Student: Which surface of the target does the binder cover?

Tutor: The target is an N-acetyltransferase domain-containing protein from Alphaproteobacteria. The binder's first and third helices lie across its N-terminal strand, a neighbouring strand, and a loop leading into a helix. All structures and outcomes here are computed, and none has been checked by experiment.

Student: The target sequence is: MVDLLVTYMEMIAPPSGDAFAAPAPGAMVAHETLDIAGYERLYRAVGEPVQWDQRLRMGSGELERLLALASTHIHVLRVDGEAAGLCEFNSVGQADVELTHFGLIPRFQGRKLGPFLLDRSLRAVWSHRPRRLWLHTDTFDHPGAQSVYTRAGFRPFLQRMETFPD

The starting binder is: QLKGISREEFRNIVEQYVEMNFEKYGDNELTREFAEYSKRLIEKVEALEEDDYERVGEYFEEFKKEHKKFQRKIRAQ

Predicted starting complex, target first:
């Protein structure tokens, strides 16, 4: 068991300014309907280095139902057709929308693709006119993520020491 | 997925951990020892070049290991 500092952040207005330009000509972001196998491959590729396991603990039927919900939005970054990252939201269409997972496959990191994925995903979700978006992140395994979220328009509203299995 | 953290980000994160450890576990030998270690680590990081993200990252990995060690010790109390 290890105590980590978890920061909760919220965004109460849509992104300002123009949508981020693609950092490379073949980079695109879209809301996709993935089959279970495709989702799990991408989720593992992005999440294994940072120990994402929530969606992998679900039974196949439960995950399929979650992915089929109109309120579950998964935005996929593709570079020349190859899946390179995801940005996932729960409760789209409701007043409070959660950004649940955001990340890139490691070999795509460090090329400004993360901010591009985040910006395009946020603009898409804000077109549904939520009251706010929120997320939580820890600075232990994701020390640079808070700066990315802050630049996108999120602000911290709560910090807590939370206990995790090690 | 992101480039490394700055010296300022390192300091802010580490100071927040030290503060939260005092809030949760109180002022005792273990929390003071971790705070002193953390202060020395911040000093080393601030002596680096502003753009030396690789070295800051290496010190952050050291901090993570020491925080886990501190957690094992304080939980064994």

Binder F60, in helix 3, rests against target F140 and P143. Does F60Y weaken the predicted hold?

Tutor: Yes, the modelled hold is reduced. Tyrosine keeps both contacts and adds hydrogen bonds to the target backbone at T139 and F140. Those bonds may not repay the cost of taking a hydroxyl out of water. F60 stays.

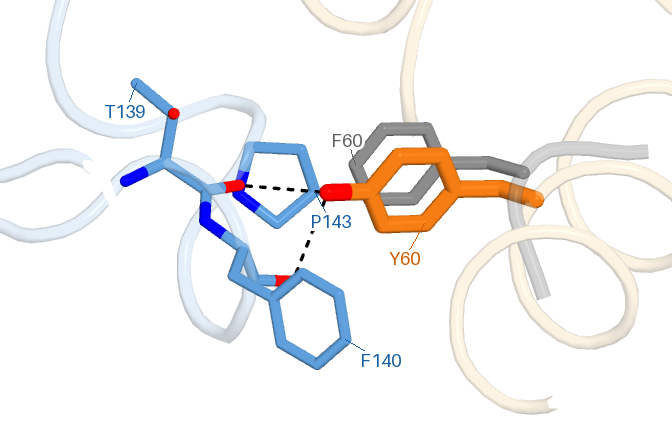
F60Y beside target T139, F140 and P143, with the old side chain gray, the new one orange and target residues blue. Only one of the repeated predictions is pictured each time, with dashes for its possible hydrogen bonds; only those that persist from model to model count as bonds in the text.

Student: Q71, in helix 3, touches target D3 and hydrogen-bonds to its backbone. Is Q71N predicted to be better, worse or equivalent?

Tutor: Better. Asparagine keeps those contacts and adds another hydrogen bond to D3, although binder K24 stops packing there. The shorter amide probably sits closer to the ideal distance from this strand. Q71N enters the working design.

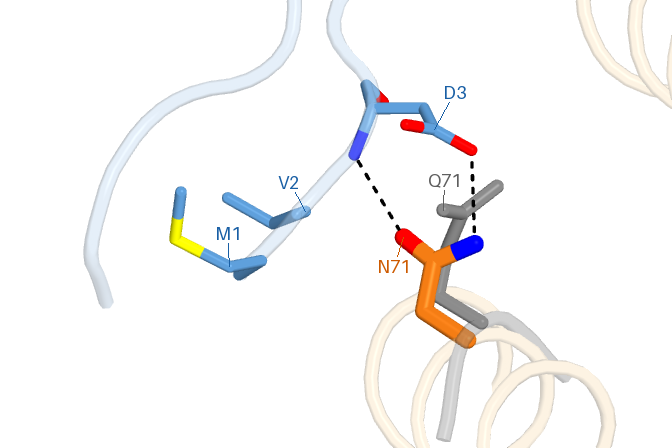
Q71N with target M1, V2 and D3.

Student: Q16, in helix 1, leans on target L5. Is Q16E a predicted improvement or a regression from the working design?

Tutor: Neither; it comes out on par. The similarly shaped glutamate still touches L5, and its charge finds no partner. We keep Q16.

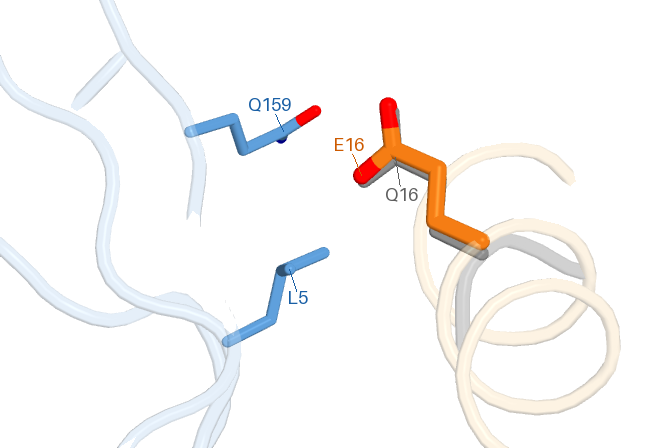
Q16E with target L5 and Q159.

Student: K24, in helix 1, forms a salt bridge with target D3. Which way does predicted affinity move with K24Y?

Tutor: Upward. Tyrosine gives up the bridge and settles against target M161. Binder N71 also reaches target V2, while Q16 leaves L5. Covering a greasy methionine may be worth more than this ion pair. K24Y is carried forward.

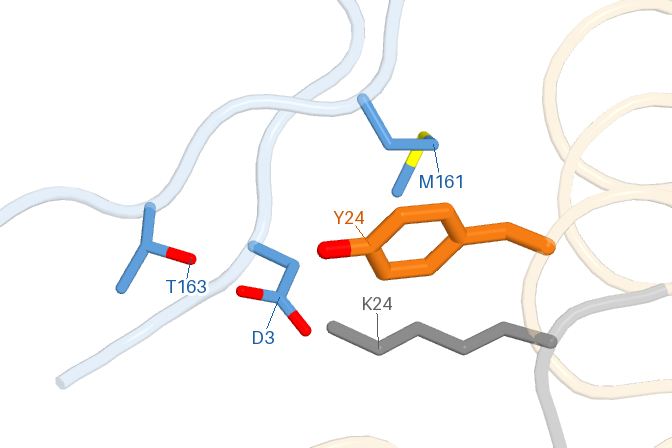
K24Y with target D3, M161 and T163.

Student: A47, in helix 2, has no lasting contact with the target. Is modelled binding impaired by A47E?

Tutor: No, it is preserved. Glutamate makes no lasting contact either, presumably because this position lies away from the interface. A47 remains.

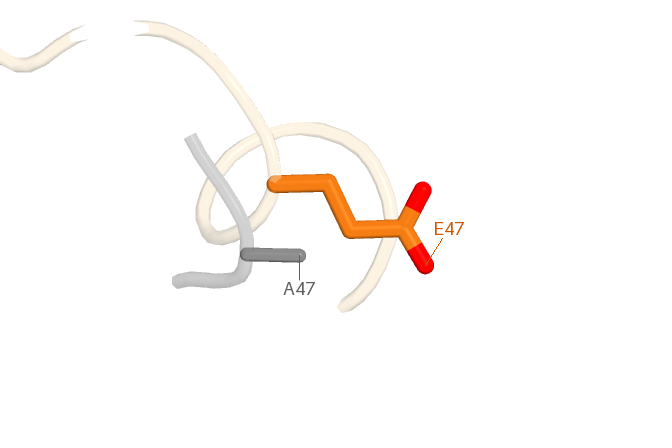
A47E, with no target residue near enough to draw.

Student: H67, in helix 3, hydrogen-bonds to the backbone of target D3 and touches F140. Does H67Y loosen the predicted grip?

Tutor: No, the computed grip becomes firmer. Tyrosine retains both interactions and also presses against D3, as binder R75 now does. The larger ring likely fills the space between strand and loop more fully. H67Y joins the working design.

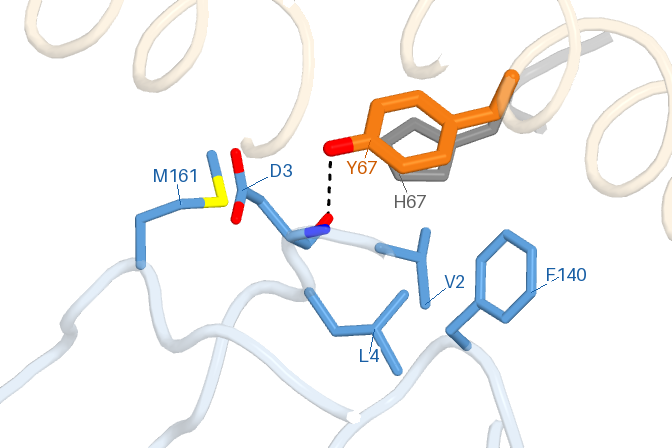
H67Y with target V2, D3, L4, F140 and M161.

Student: K64, in helix 3, lies against target F140, hydrogen-bonds to its backbone and forms a salt bridge with D141. How do the predictions rate K64V?

Tutor: As a worse binder. Valine touches F140 but makes neither polar link. Binder F63 gains contact with F140, while binder K68 loses it and binder Y17 leaves target L4. The charged tip of lysine seems to matter, so K64 stays.

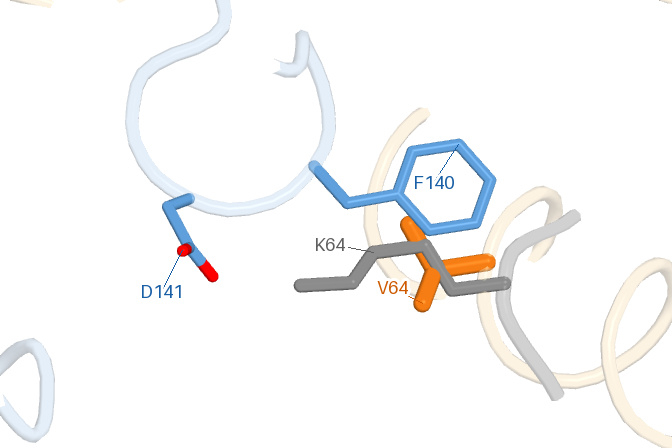
K64V with target F140 and D141.

Student: M20, in helix 1, nestles against target L5 and M161. Is the M20Y variant a step forward or back in modelled binding?

Tutor: Neither; it is about level. Tyrosine keeps both contacts and reaches target Q159, apparently to little effect. M20 is retained.

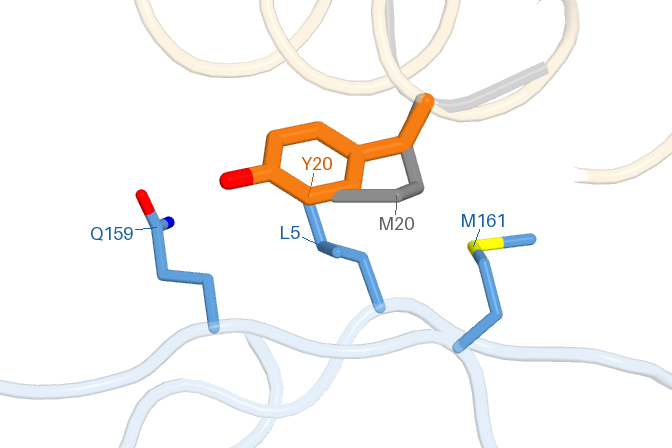
M20Y with target L5, Q159 and M161.

Student: And where does expected affinity go with M20F, at that same methionine on L5 and M161?

Tutor: It stays about where it is. Phenylalanine touches the same residues as tyrosine did. Covering L5 and M161 seems to be the job, and all three side chains manage it. We stay with M20.

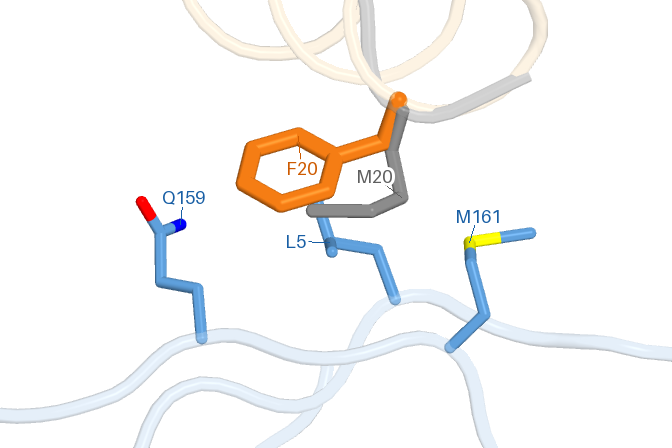
M20F with target L5, Q159 and M161.

Student: Y25, in helix 1, touches target D3 and hydrogen-bonds to it. Does Y25L harm predicted binding?

Tutor: Yes, it is impaired. Leucine has no sustained contact with the target. Binder N71 picks up a hydrogen bond to D3, but R75 no longer packs there. Leucine probably lacks both the reach and the hydroxyl that this aspartate calls for. Y25 stays.

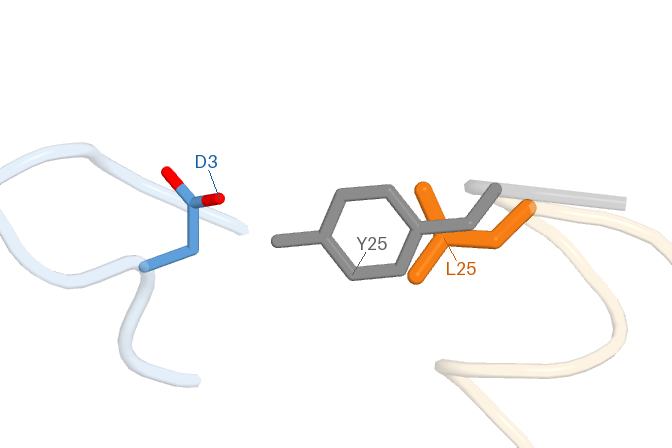
Y25L with target D3.

Student: Back to K64, with its links to target F140 and D141. Does K64I reduce the modelled hold?

Tutor: Yes, it does. Isoleucine keeps only the packing on F140, and the neighbouring contacts shift as they did with valine. An extra carbon apparently cannot replace the polar bonds. The working design keeps lysine.

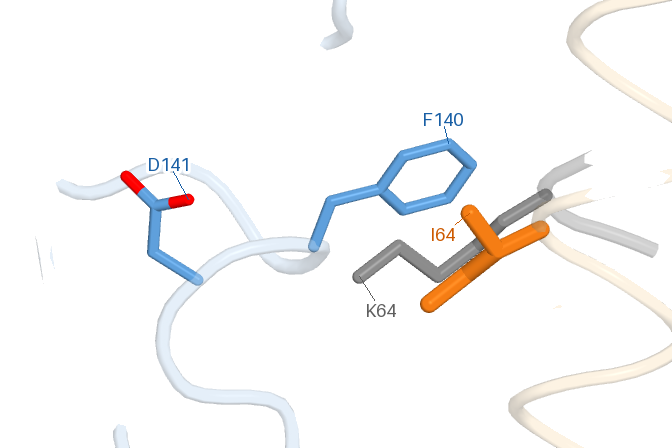
K64I with target F140 and D141.

Student: Y24 now rests on target M161. Is Y24V computed to bind better, worse or equivalently?

Tutor: About equivalently. Valine still touches M161, and binder Y17 now does too. This suggests that the earlier gain comes from nonpolar contact and needs no ring. Y24 is kept.

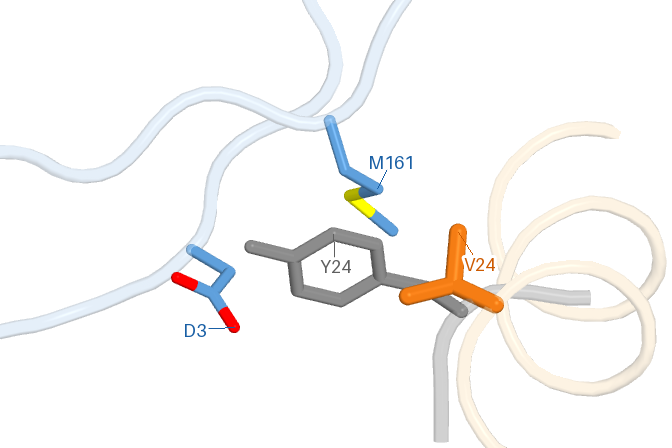
Y24V with target D3 and M161.

Student: Y67 lies against target D3 and F140 and bonds to the D3 backbone. Is Y67G a predicted improvement or a regression?

Tutor: A large regression. Glycine loses all lasting contact with the target. Binder Y17 abandons target L5 and F140, instead bonding to the D3 backbone and touching T139. Removing the ring probably leaves a hole that rearranges the interface, and glycine may also destabilize the helix. Y67 stays.

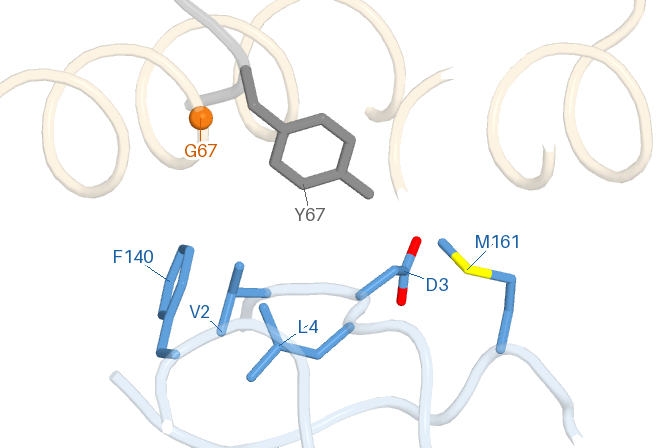
Y67G with target V2, D3, L4, F140 and M161.

Student: Y17, in helix 1, contacts target L4, L5 and F140 and hydrogen-bonds to the L5 backbone. Which direction does computed affinity take with Y17L?

Tutor: Downward. Leucine touches F140 and M161 but lets go of L4 and L5. Binder K64 loses its salt bridge and K68 its contact with F140, though F63 gains one. Tyrosine likely ties the target's strand and loop together in a way leucine cannot, so Y17 remains.

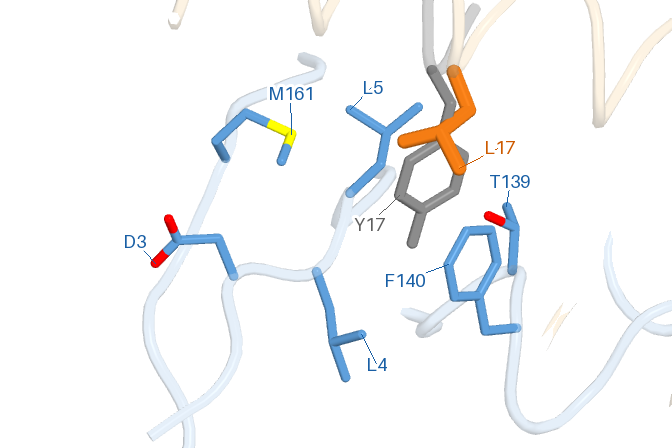
Y17L with target D3, L4, L5, T139, F140 and M161.

Student: Take K64 again, bonded to target D141 and the F140 backbone. Is predicted binding impaired by K64W?

Tutor: Yes, severely. Tryptophan meets target L4 and F140 but makes neither polar link, and again binder Y17 leaves L4 and K68 leaves F140. Its bulk may add crowding to the loss of those bonds. The change is dropped.

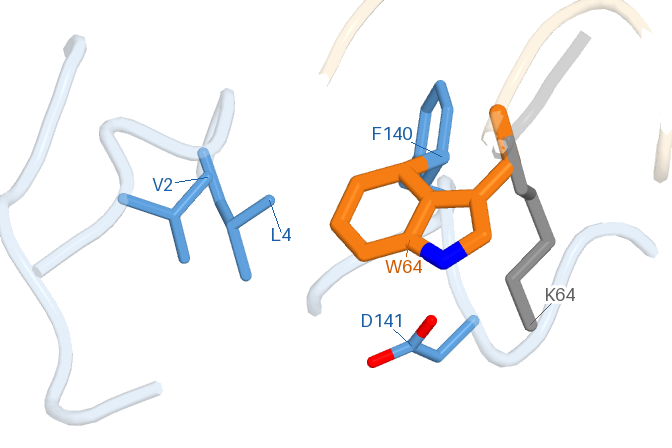
K64W with target V2, L4, F140 and D141.

Student: Does K64A, at that same lysine on F140 and D141, lessen the expected hold?

Tutor: Yes, the hold is predicted to weaken. Alanine only touches F140, with the same shifts nearby as valine and isoleucine. Small, branched and bulky replacements all fall short, which points to the lost polar links, though it does not separate the salt bridge from the hydrogen bond. K64 stays.

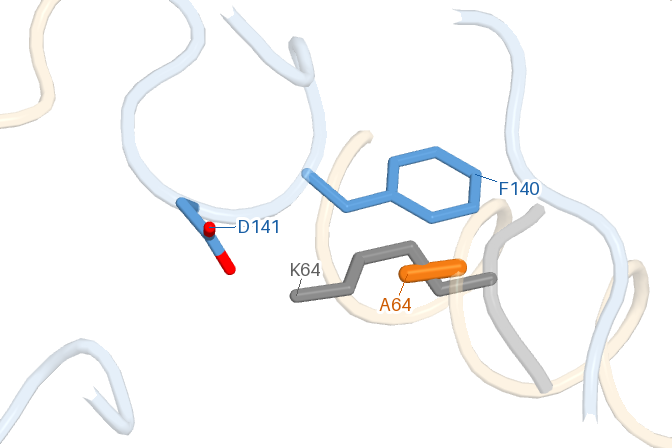
K64A with target F140 and D141.

Student: Which design comes out best overall?

Tutor: The one carrying Q71N, K24Y and H67Y. It is predicted to bind far better than the start, and its interface is modelled with confidence.

Its sequence is: QLKGISREEFRNIVEQYVEMNFEYYGDNELTREFAEYSKRLIEKVEALEEDDYERVGEYFEEFKKEYKKFNRKIRAQ

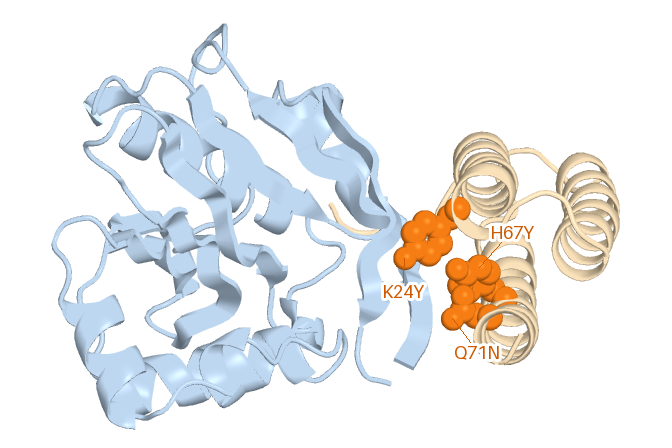
The whole final complex, with the target pale blue, the binder pale orange and side chains that differ from the start as orange spheres.

Student: So what does this target want from a binder?

Tutor: The predictions favor tyrosines at binder positions 17 and 67, packing on target F140 while hydrogen-bonding to the backbone of the N-terminal strand. They favor lysine at 64 for target D141 and the F140 backbone, and phenylalanine at 60 against F140 and P143. Around target D3, they prefer tyrosine at 25 and a short amide at 71. Positions 20 and 24 suit side chains with nonpolar surface to lay on target M161, with some freedom in shape.

They argue against nonpolar replacements at 64, especially tryptophan, and against glycine at 67, leucine at 17 or 25, and an added hydroxyl at 60. Glutamate at 16 or 47 brings no predicted gain.